We start with a nanobody that has no settled place on its target: the modelling cannot say with any confidence how it sits. The target is a Bacteroidota protein annotated as a nuclear pore complex subunit, possibly just one domain of it. Every structure and outcome here is a computed prediction, untested by experiment.

The target sequence: MKELKIESTPRTPFLHFDPNTGRLEMKGRSTPDNALGFFKKLFEWLAEYKLYPNKETALHIQLEYFNTSSSKCLFDIFKTLIELNGEKSKVSVVWYYNGEDDDMKETGDDYKSMINLPFTMVNTAEE

The starting nanobody: QVQLQESGGGLVQAGGSLRLSCAASGNSFYLYFMGWYRQAPGKEREFVAAILLRGRTDYADSVKGRFTISRDNAKNTVYLQMNSLKPEDTAVYYCASGGGDYWGQGTQVTVSS

The predicted pose of the binder on its target:
Amino acid sequence: MKELKIESTPRTPFLHFDPNTGRLEMKGRSTPDNALGFFKKLFEWLAEYKLYPNKETALHIQLEYFNTSSSKCLFDIFKTLIELNGEKSKVSVVWYYNGEDDDMKETGDDYKSMINLPFTMVNTAEE
Amino acid sequence: QVQLQESGGGLVQAGGSLRLSCAASGNSFYLYFMGWYRQAPGKEREFVAAILLRGRTDYADSVKGRFTISRDNAKNTVYLQMNSLKPEDTAVYYCASGGGDYWGQGTQVTVSS
Repeated sequence: MKELKIESTPRTPFLHFDPNTGRLEMKGRSTPDNALGFFKKLFEWLAEYKLYPNKETALHIQLEYFNTSSSKCLFDIFKTLIELNGEKSKVSVVWYYNGEDDDMKETGDDYKSMINLPFTMVNTAEE
Repeated sequence: QVQLQESGGGLVQAGGSLRLSCAASGNSFYLYFMGWYRQAPGKEREFVAAILLRGRTDYADSVKGRFTISRDNAKNTVYLQMNSLKPEDTAVYYCASGGGDYWGQGTQVTVSS
């Protein structure tokens, strides 16, 4: 299957999902008017990827901000990754935050506490 | 498993207020994202309001400024305070978790003119 690569806009994040490495990357801001419309390709890609996933899958998330409708989509992404995690693929999450941004740090801590996957917090200010 | 139970619906005159409650239990992952939807006769179910675990909220444009969603995490209960009610707010109101993975049975709100 092909990688998913979508360039960022002022209202939508960069996406790069590589099936050959299992590296799934989301970076930027997510404030689309139609979050479901923007994330549709991502969910279609994930549905196919789950059939024959890489042995290891890592989601790298570095969001500066996301609105509530994007939060629903992010929740569904995490749900999909929890379902994927098993014998076919070992799944993990890496959450990047700016140490000066308490909101993104707190949001990551919440997801870490709720999601039963390896979940690493990375402060980008520390390099 | 998640269980959701709504209460607080009823008949109210236009301009009045009601407070809906949703008692939730079960898998905490699905309780992270909670919300209210409504369905009027002959219409599709529509989004009303959502609230995240830490209290961040979102509202449909049609209810902004009139409805307030809140939650009490110690009780696992989500509330919808509905003020300045209009006849077009008449619908069955549903509590939802996980953005629609689990639904309550619904509670009827009827606003008379």

Residues are numbered sequentially along each chain, without an antibody numbering scheme. Each variant is built on the best design so far, which we call the template, and compared with it. Substitutions are always in the binder.

## Variant 1: F33K and R54N

We begin with F33K in CDR1 and R54N in CDR2, and the pair is predicted to bind more weakly. An aromatic ring becomes a charged chain, and an arginine becomes a short, neutral amide. Neither design has a trustworthy placement, so contacts cannot explain the loss. The starting design remains the template.

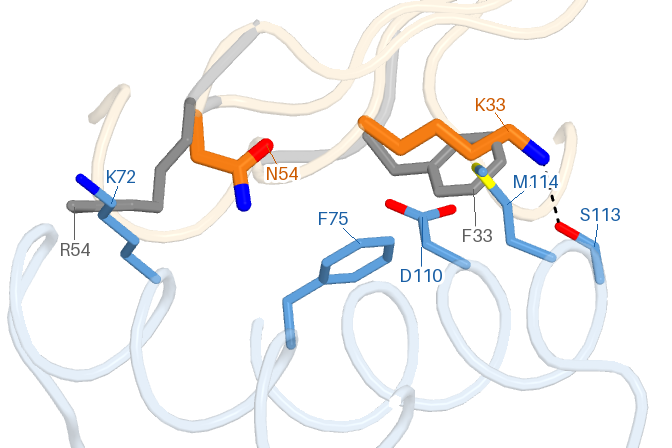
F33K and R54N near target K72, F75, D110 and M114, with the old binder laid onto the new pose, old side chains gray, new ones orange and target residues blue. Each close-up shows one of several predicted models, with close polar atoms joined by dashes; the text follows the consensus of the predictions, so the two can differ.

## Variant 2: R56A and T57I

With R56A and T57I, both in CDR2, predicted affinity stays about level. The loop gives up a positive charge and a hydroxyl for nonpolar side chains, yet the binder's position remains uncertain. We keep neither.

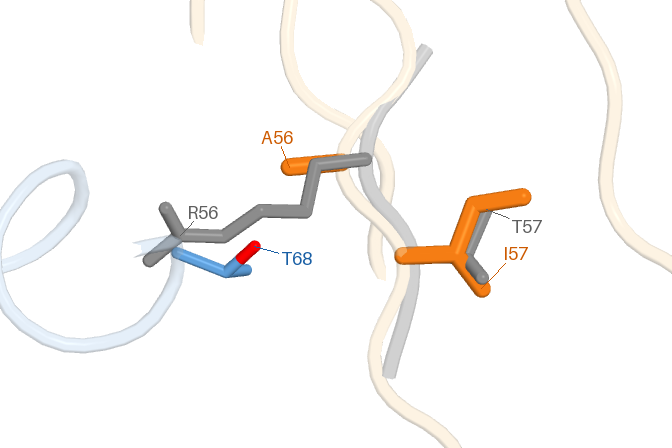
R56A and T57I near target T68, with the old binder laid onto the new pose.

## Variant 3: R56S and G98P

Pairing R56S in CDR2 with G98P in CDR3 brings a predicted loss. Proline restricts a backbone that glycine leaves flexible, which might matter, but without a reliable pose or separate variants we cannot assign blame. The template stands.

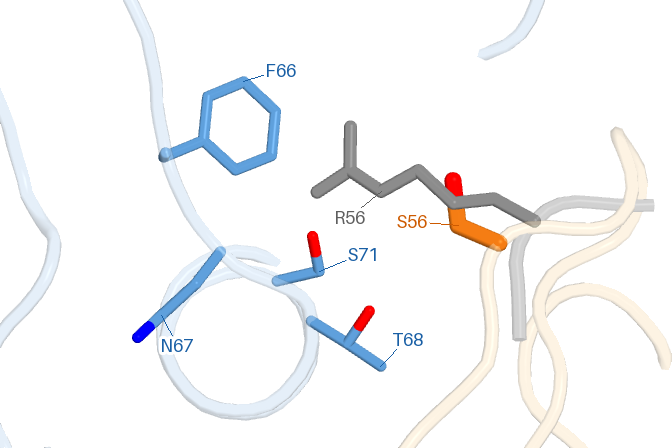
R56S with target F66, N67, T68 and S71.

## Variant 4: F33E

On its own, F33E is predicted to be harmful. There is still no dependable interface to inspect. However, both charged replacements for this CDR1 phenylalanine have now appeared in weaker predictions, hinting that the position prefers a nonpolar side chain. F33 stays.

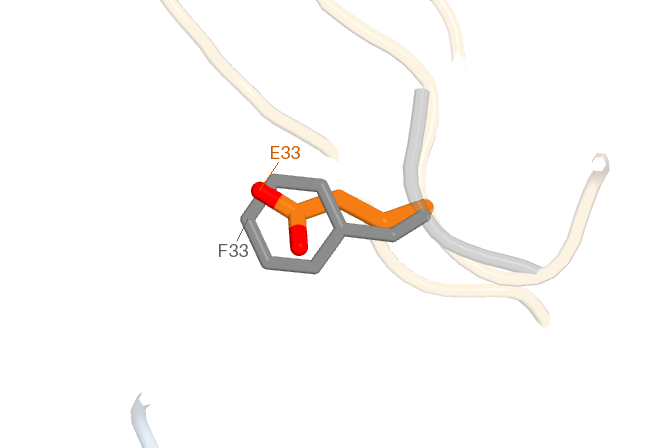
F33E, with the old binder laid onto the new pose and no target residue near enough to draw.

## Variant 5: R56D

Next comes R56D, and predicted affinity rises. The binder now settles against a helical face of the target, although D56 itself makes no consistent contact. Reversing the charge may improve the electrostatics around CDR2, but the contacts do not establish that. We carry R56D forward.

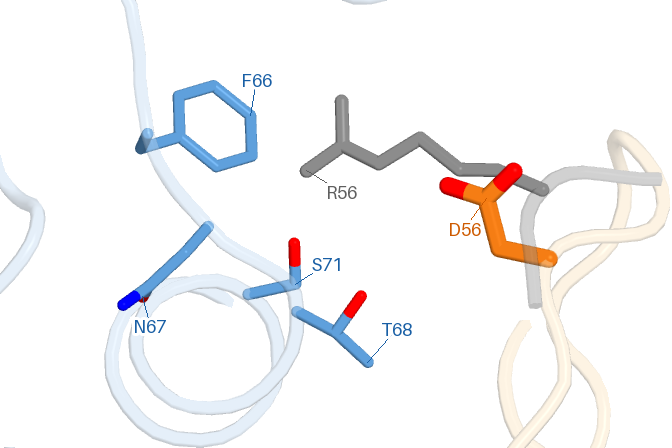
R56D with target F66, N67, T68 and S71.

## Variant 6: F33W

F33W produces a large predicted loss. In the template, this CDR1 phenylalanine rests against target K72 and F75. With tryptophan, the binder no longer has a well-defined position. The larger ring may be hard to accommodate in this particular template, and we keep F33.

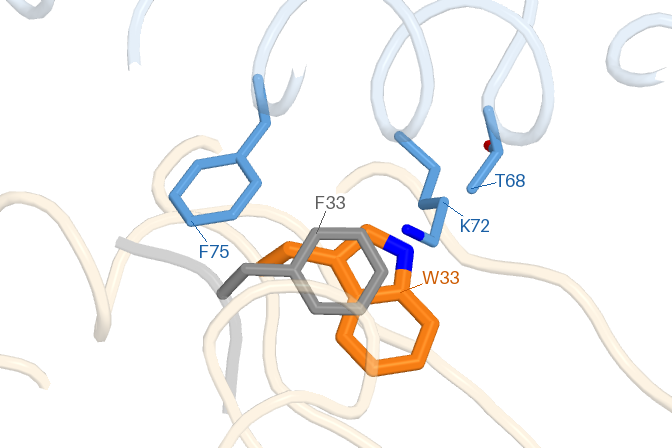
F33W with target T68, K72 and F75.

## Variant 7: F29T

With F29T, also in CDR1, the binder is predicted to bind far more weakly. F29 nestles among target F75, F78, I82, Y111, I115 and K79, a largely hydrophobic pocket. Threonine is small and partly polar, and with it the pose becomes uncertain. We can infer that filling this pocket anchors the binder, so F29 is retained.

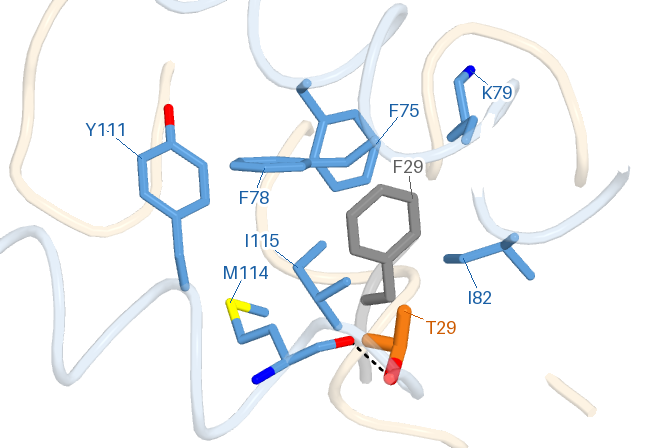
F29T with target F75, F78, K79, I82, Y111 and I115.

## Variant 8: G99L

In CDR3, G99L gives a predicted gain. Glycine only grazes target K72, whereas leucine lies against both K72 and F75. Lysine has a long hydrocarbon stem beneath its charge, so together with the phenylalanine it offers a greasy surface. Covering that surface plausibly explains the gain, and L99 joins the template.

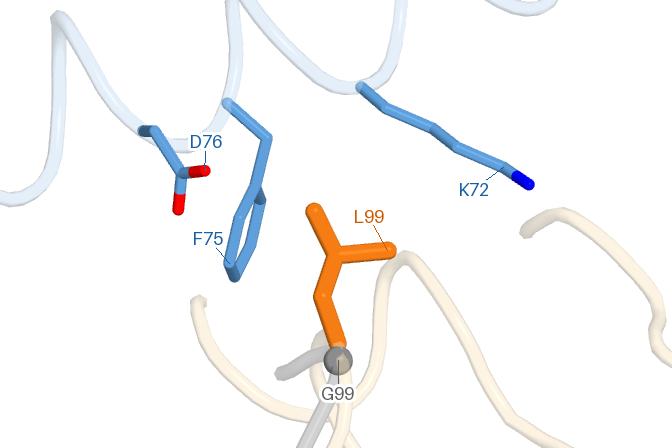
G99L with target K72, F75 and D76.

## Variant 9: F33W with L99 in place

We return to F33W on the updated template, and predicted affinity falls. This time the pose holds, and tryptophan touches target S71, K72 and F75, just as phenylalanine does. The extra bulk finds no new partner, and the contacts do not explain the decline. The template is unchanged.

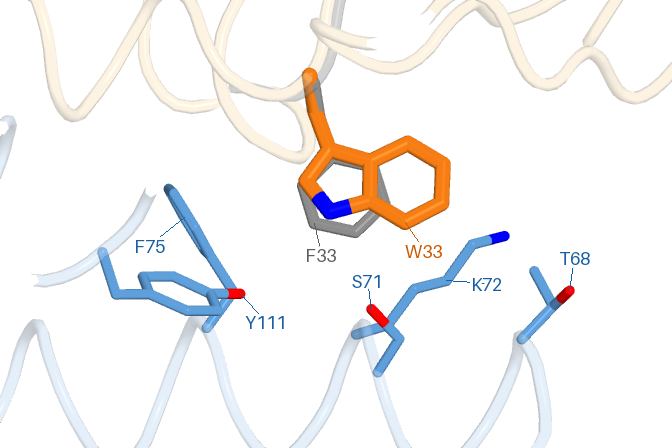
F33W with target T68, S71, K72, F75 and Y111.

## Variant 10: F33W and L53V

Combining F33W with L53V in CDR2 is predicted to be very harmful. W33 keeps the phenylalanine's partners and reaches target T68, while the shorter V53 retains target M114 but leaves D110. Binder R54 gains a salt bridge to target E106 and packing against D110, but binder F29 loses target Y111. That disturbance of the anchor could outweigh the additions. Neither substitution is kept.

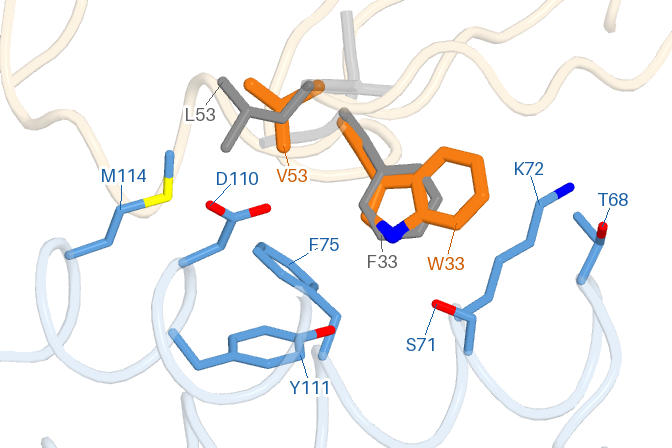
F33W and L53V with target T68, S71, K72, F75, D110 and M114.

## Variant 11: R54Y

Predicted affinity drops sharply with R54Y. This CDR2 arginine forms a salt bridge with target D110, in an acidic stretch that includes D103 and E106. Tyrosine cannot supply the complementary charge, and the binder loses its defined placement. The charge pairing appears important, so R54 stays.

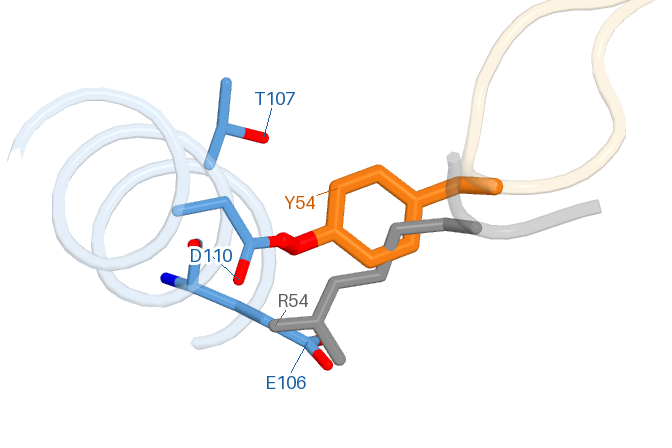
R54Y with target E106, T107 and D110.

## Variant 12: L52D and L53V

The CDR2 neighbours L52D and L53V together are predicted to bind more tightly. L52 only brushes target S71, and D52 has no lasting partner. V53 touches target D110 but gives up leucine's contact with M114. Meanwhile, binder R54 gains a salt bridge to target D103. The pair may let the loop present its arginine better, though we cannot credit either substitution alone. Both enter the template.

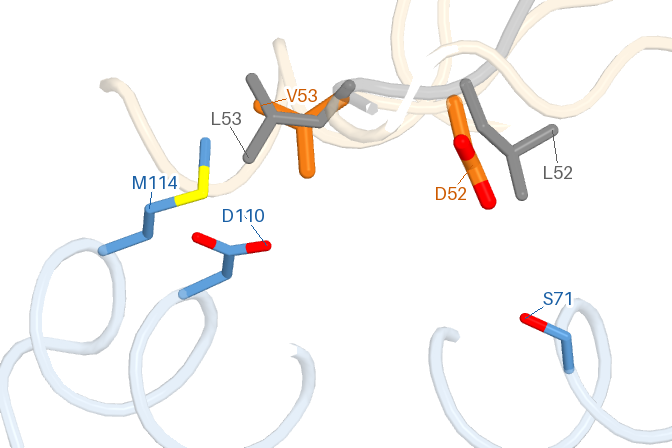
L52D and L53V with target S71, D110 and M114.

## Variant 13: S28A and L99R

S28A in CDR1 with L99R in CDR3 is predicted to be harmless, with no clear benefit. A28 rests on target M114, where serine only skims S113 and M114. R99 preserves leucine's packing and adds a salt bridge to target D76, but brings its charge close to the similarly charged K72.

Elsewhere, binder V53 regains target M114 and binder D56 hydrogen-bonds to T68, while binder F29 and D101 lose packing with target Y111 and K79, respectively. These changes may cancel. We keep the template.

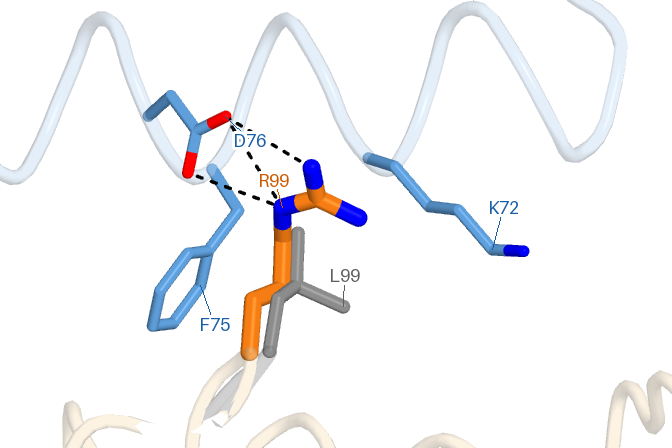
L99R with target K72, F75 and D76.

## Variant 14: Y30E and Y32T

Replacing the CDR1 tyrosines through Y30E and Y32T causes a steep predicted loss. Y30 lies along target K79, and Y32 meets F75, Y111 and M114. Glutamate could in principle pair with the lysine, but no reliable pose survives. Losing so much aromatic surface is a likely cause, although the two effects cannot be separated. Both tyrosines stay.

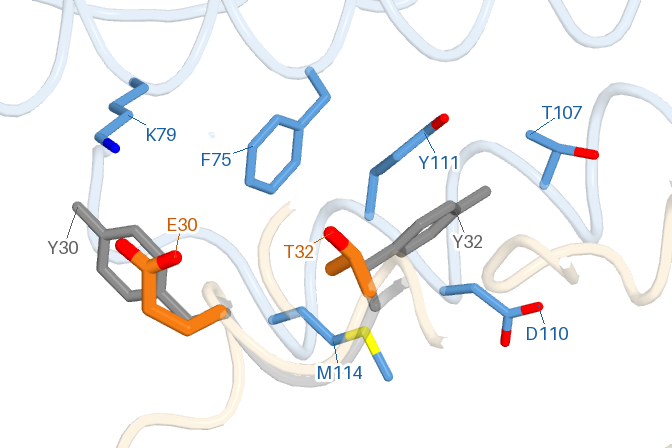
Y30E and Y32T with target F75, K79, Y111 and M114.

## Variant 15: Y30W and F33W

With Y30W and F33W together in CDR1, predicted affinity rises. W30 keeps target K79 and extends to F75, while W33 retains S71, K72 and F75. Binder V53 picks up target M114, and binder D56 both hydrogen-bonds to and touches T68. Binder D101 loses its packing against target K79.

Since F33W alone is predicted to hurt on earlier templates, it is tempting to credit W30's broader coverage. But Y30W is never tested alone, and CDR2 has changed too, so W33 may behave differently here. We carry the pair forward.

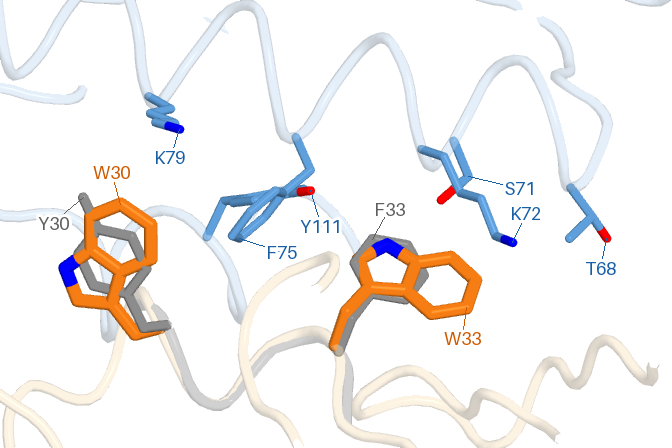
Y30W and F33W with target T68, S71, K72, F75 and K79.

## Variant 16: V53Y

V53Y leaves predicted affinity essentially unchanged. At this CDR2 position, tyrosine contacts target D110 and M114, the same residues as valine. There seems to be room for a ring, but little to earn with it. V53 remains.

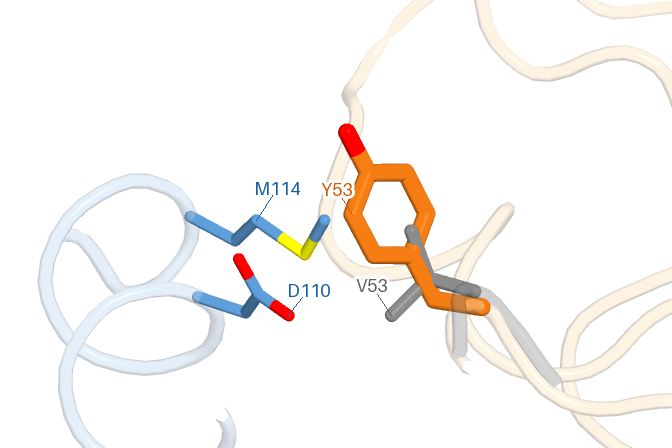
V53Y with target D110 and M114.

## Variant 17: Y32R and T57S

Y32R in CDR1 plus T57S in CDR2 is predicted to bind more weakly. R32 keeps tyrosine's contacts with target F75, Y111 and M114, adding a salt bridge to D110 and a hydrogen bond to Y111. Position 57 only grazes target T68 either way. However, binder V53 and R54 lose packing with target D110 and T107, respectively.

Partly burying a charge has a cost, which the new polar contacts may not repay, though T57S could also contribute. We keep neither.

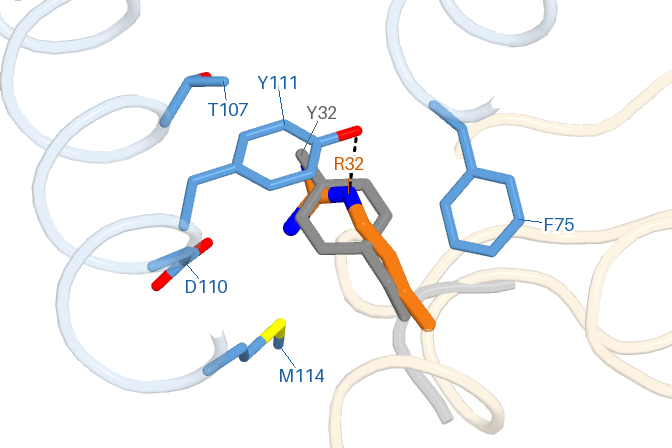
Y32R with target F75, T107, D110, Y111 and M114.

## Variant 18: W30A and L99W

W30A in CDR1 with L99W in CDR3 gives a large predicted loss. Alanine gives up tryptophan's hold on target F75 and K79, while W99 reaches only leucine's existing partners, K72 and F75. Binder W33 trades target K72 for T68, and binder D56 loses T68 altogether. Extra bulk at 99 apparently does not replace the ring at 30, and might itself disturb the fit. The template stands.

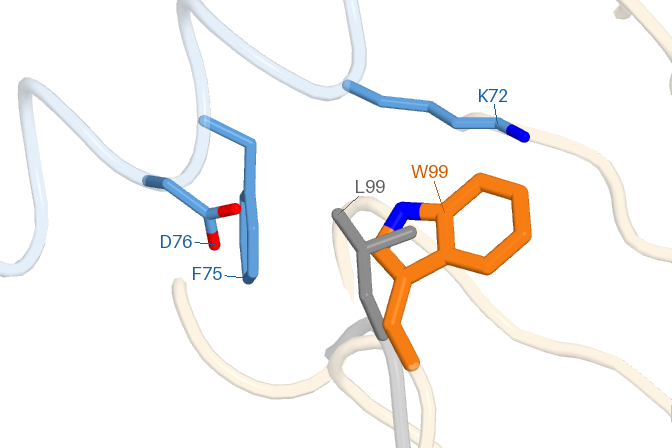
L99W with target K72, F75 and D76.

## What this target wants

The best design is variant 15, carrying Y30W, F33W, L52D, L53V, R56D and G99L. It is predicted to bind far more tightly than the start, with a confidently modelled interface.

Its sequence: QVQLQESGGGLVQAGGSLRLSCAASGNSFWLYWMGWYRQAPGKEREFVAAIDVRGDTDYADSVKGRFTISRDNAKNTVYLQMNSLKPEDTAVYYCASGLGDYWGQGTQVTVSS

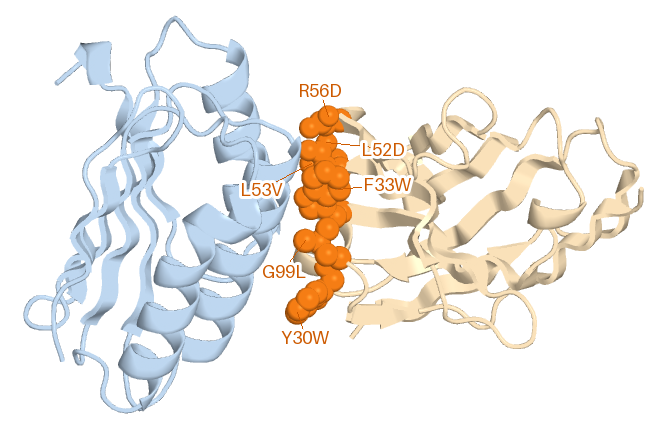
The whole final complex, with the target pale blue, the binder pale orange and side chains that differ from the start as orange spheres.

The predictions favor an aromatic CDR1 gathered around target F75. Binder F29 fills the hydrophobic pocket, and the backbone of target M114 accepts or donates hydrogen bonds with F29's backbone and with binder S28. Rings at binder positions 30, 32 and 33 cover the surrounding surface, with tryptophan at 33 supported only in the company of W30 and the revised CDR2. A leucine at binder position 99 extends that cover over target K72 and F75.

Around this core, they favor complementary charges. Binder R54 pairs with target D103, E106 and D110, while binder D58 and D101, never varied here, pair with target K72 and K79. Aspartate suits binder position 56, where it hydrogen-bonds to target T68. D52 is supported only together with V53, and position 53 also tolerates tyrosine.

The predictions argue against replacing CDR1's rings with small or charged side chains, removing the positive charge at 54, or adding bulk that finds no new partner. They also suggest that an added salt bridge is a poor bargain when it comes at the expense of packing elsewhere.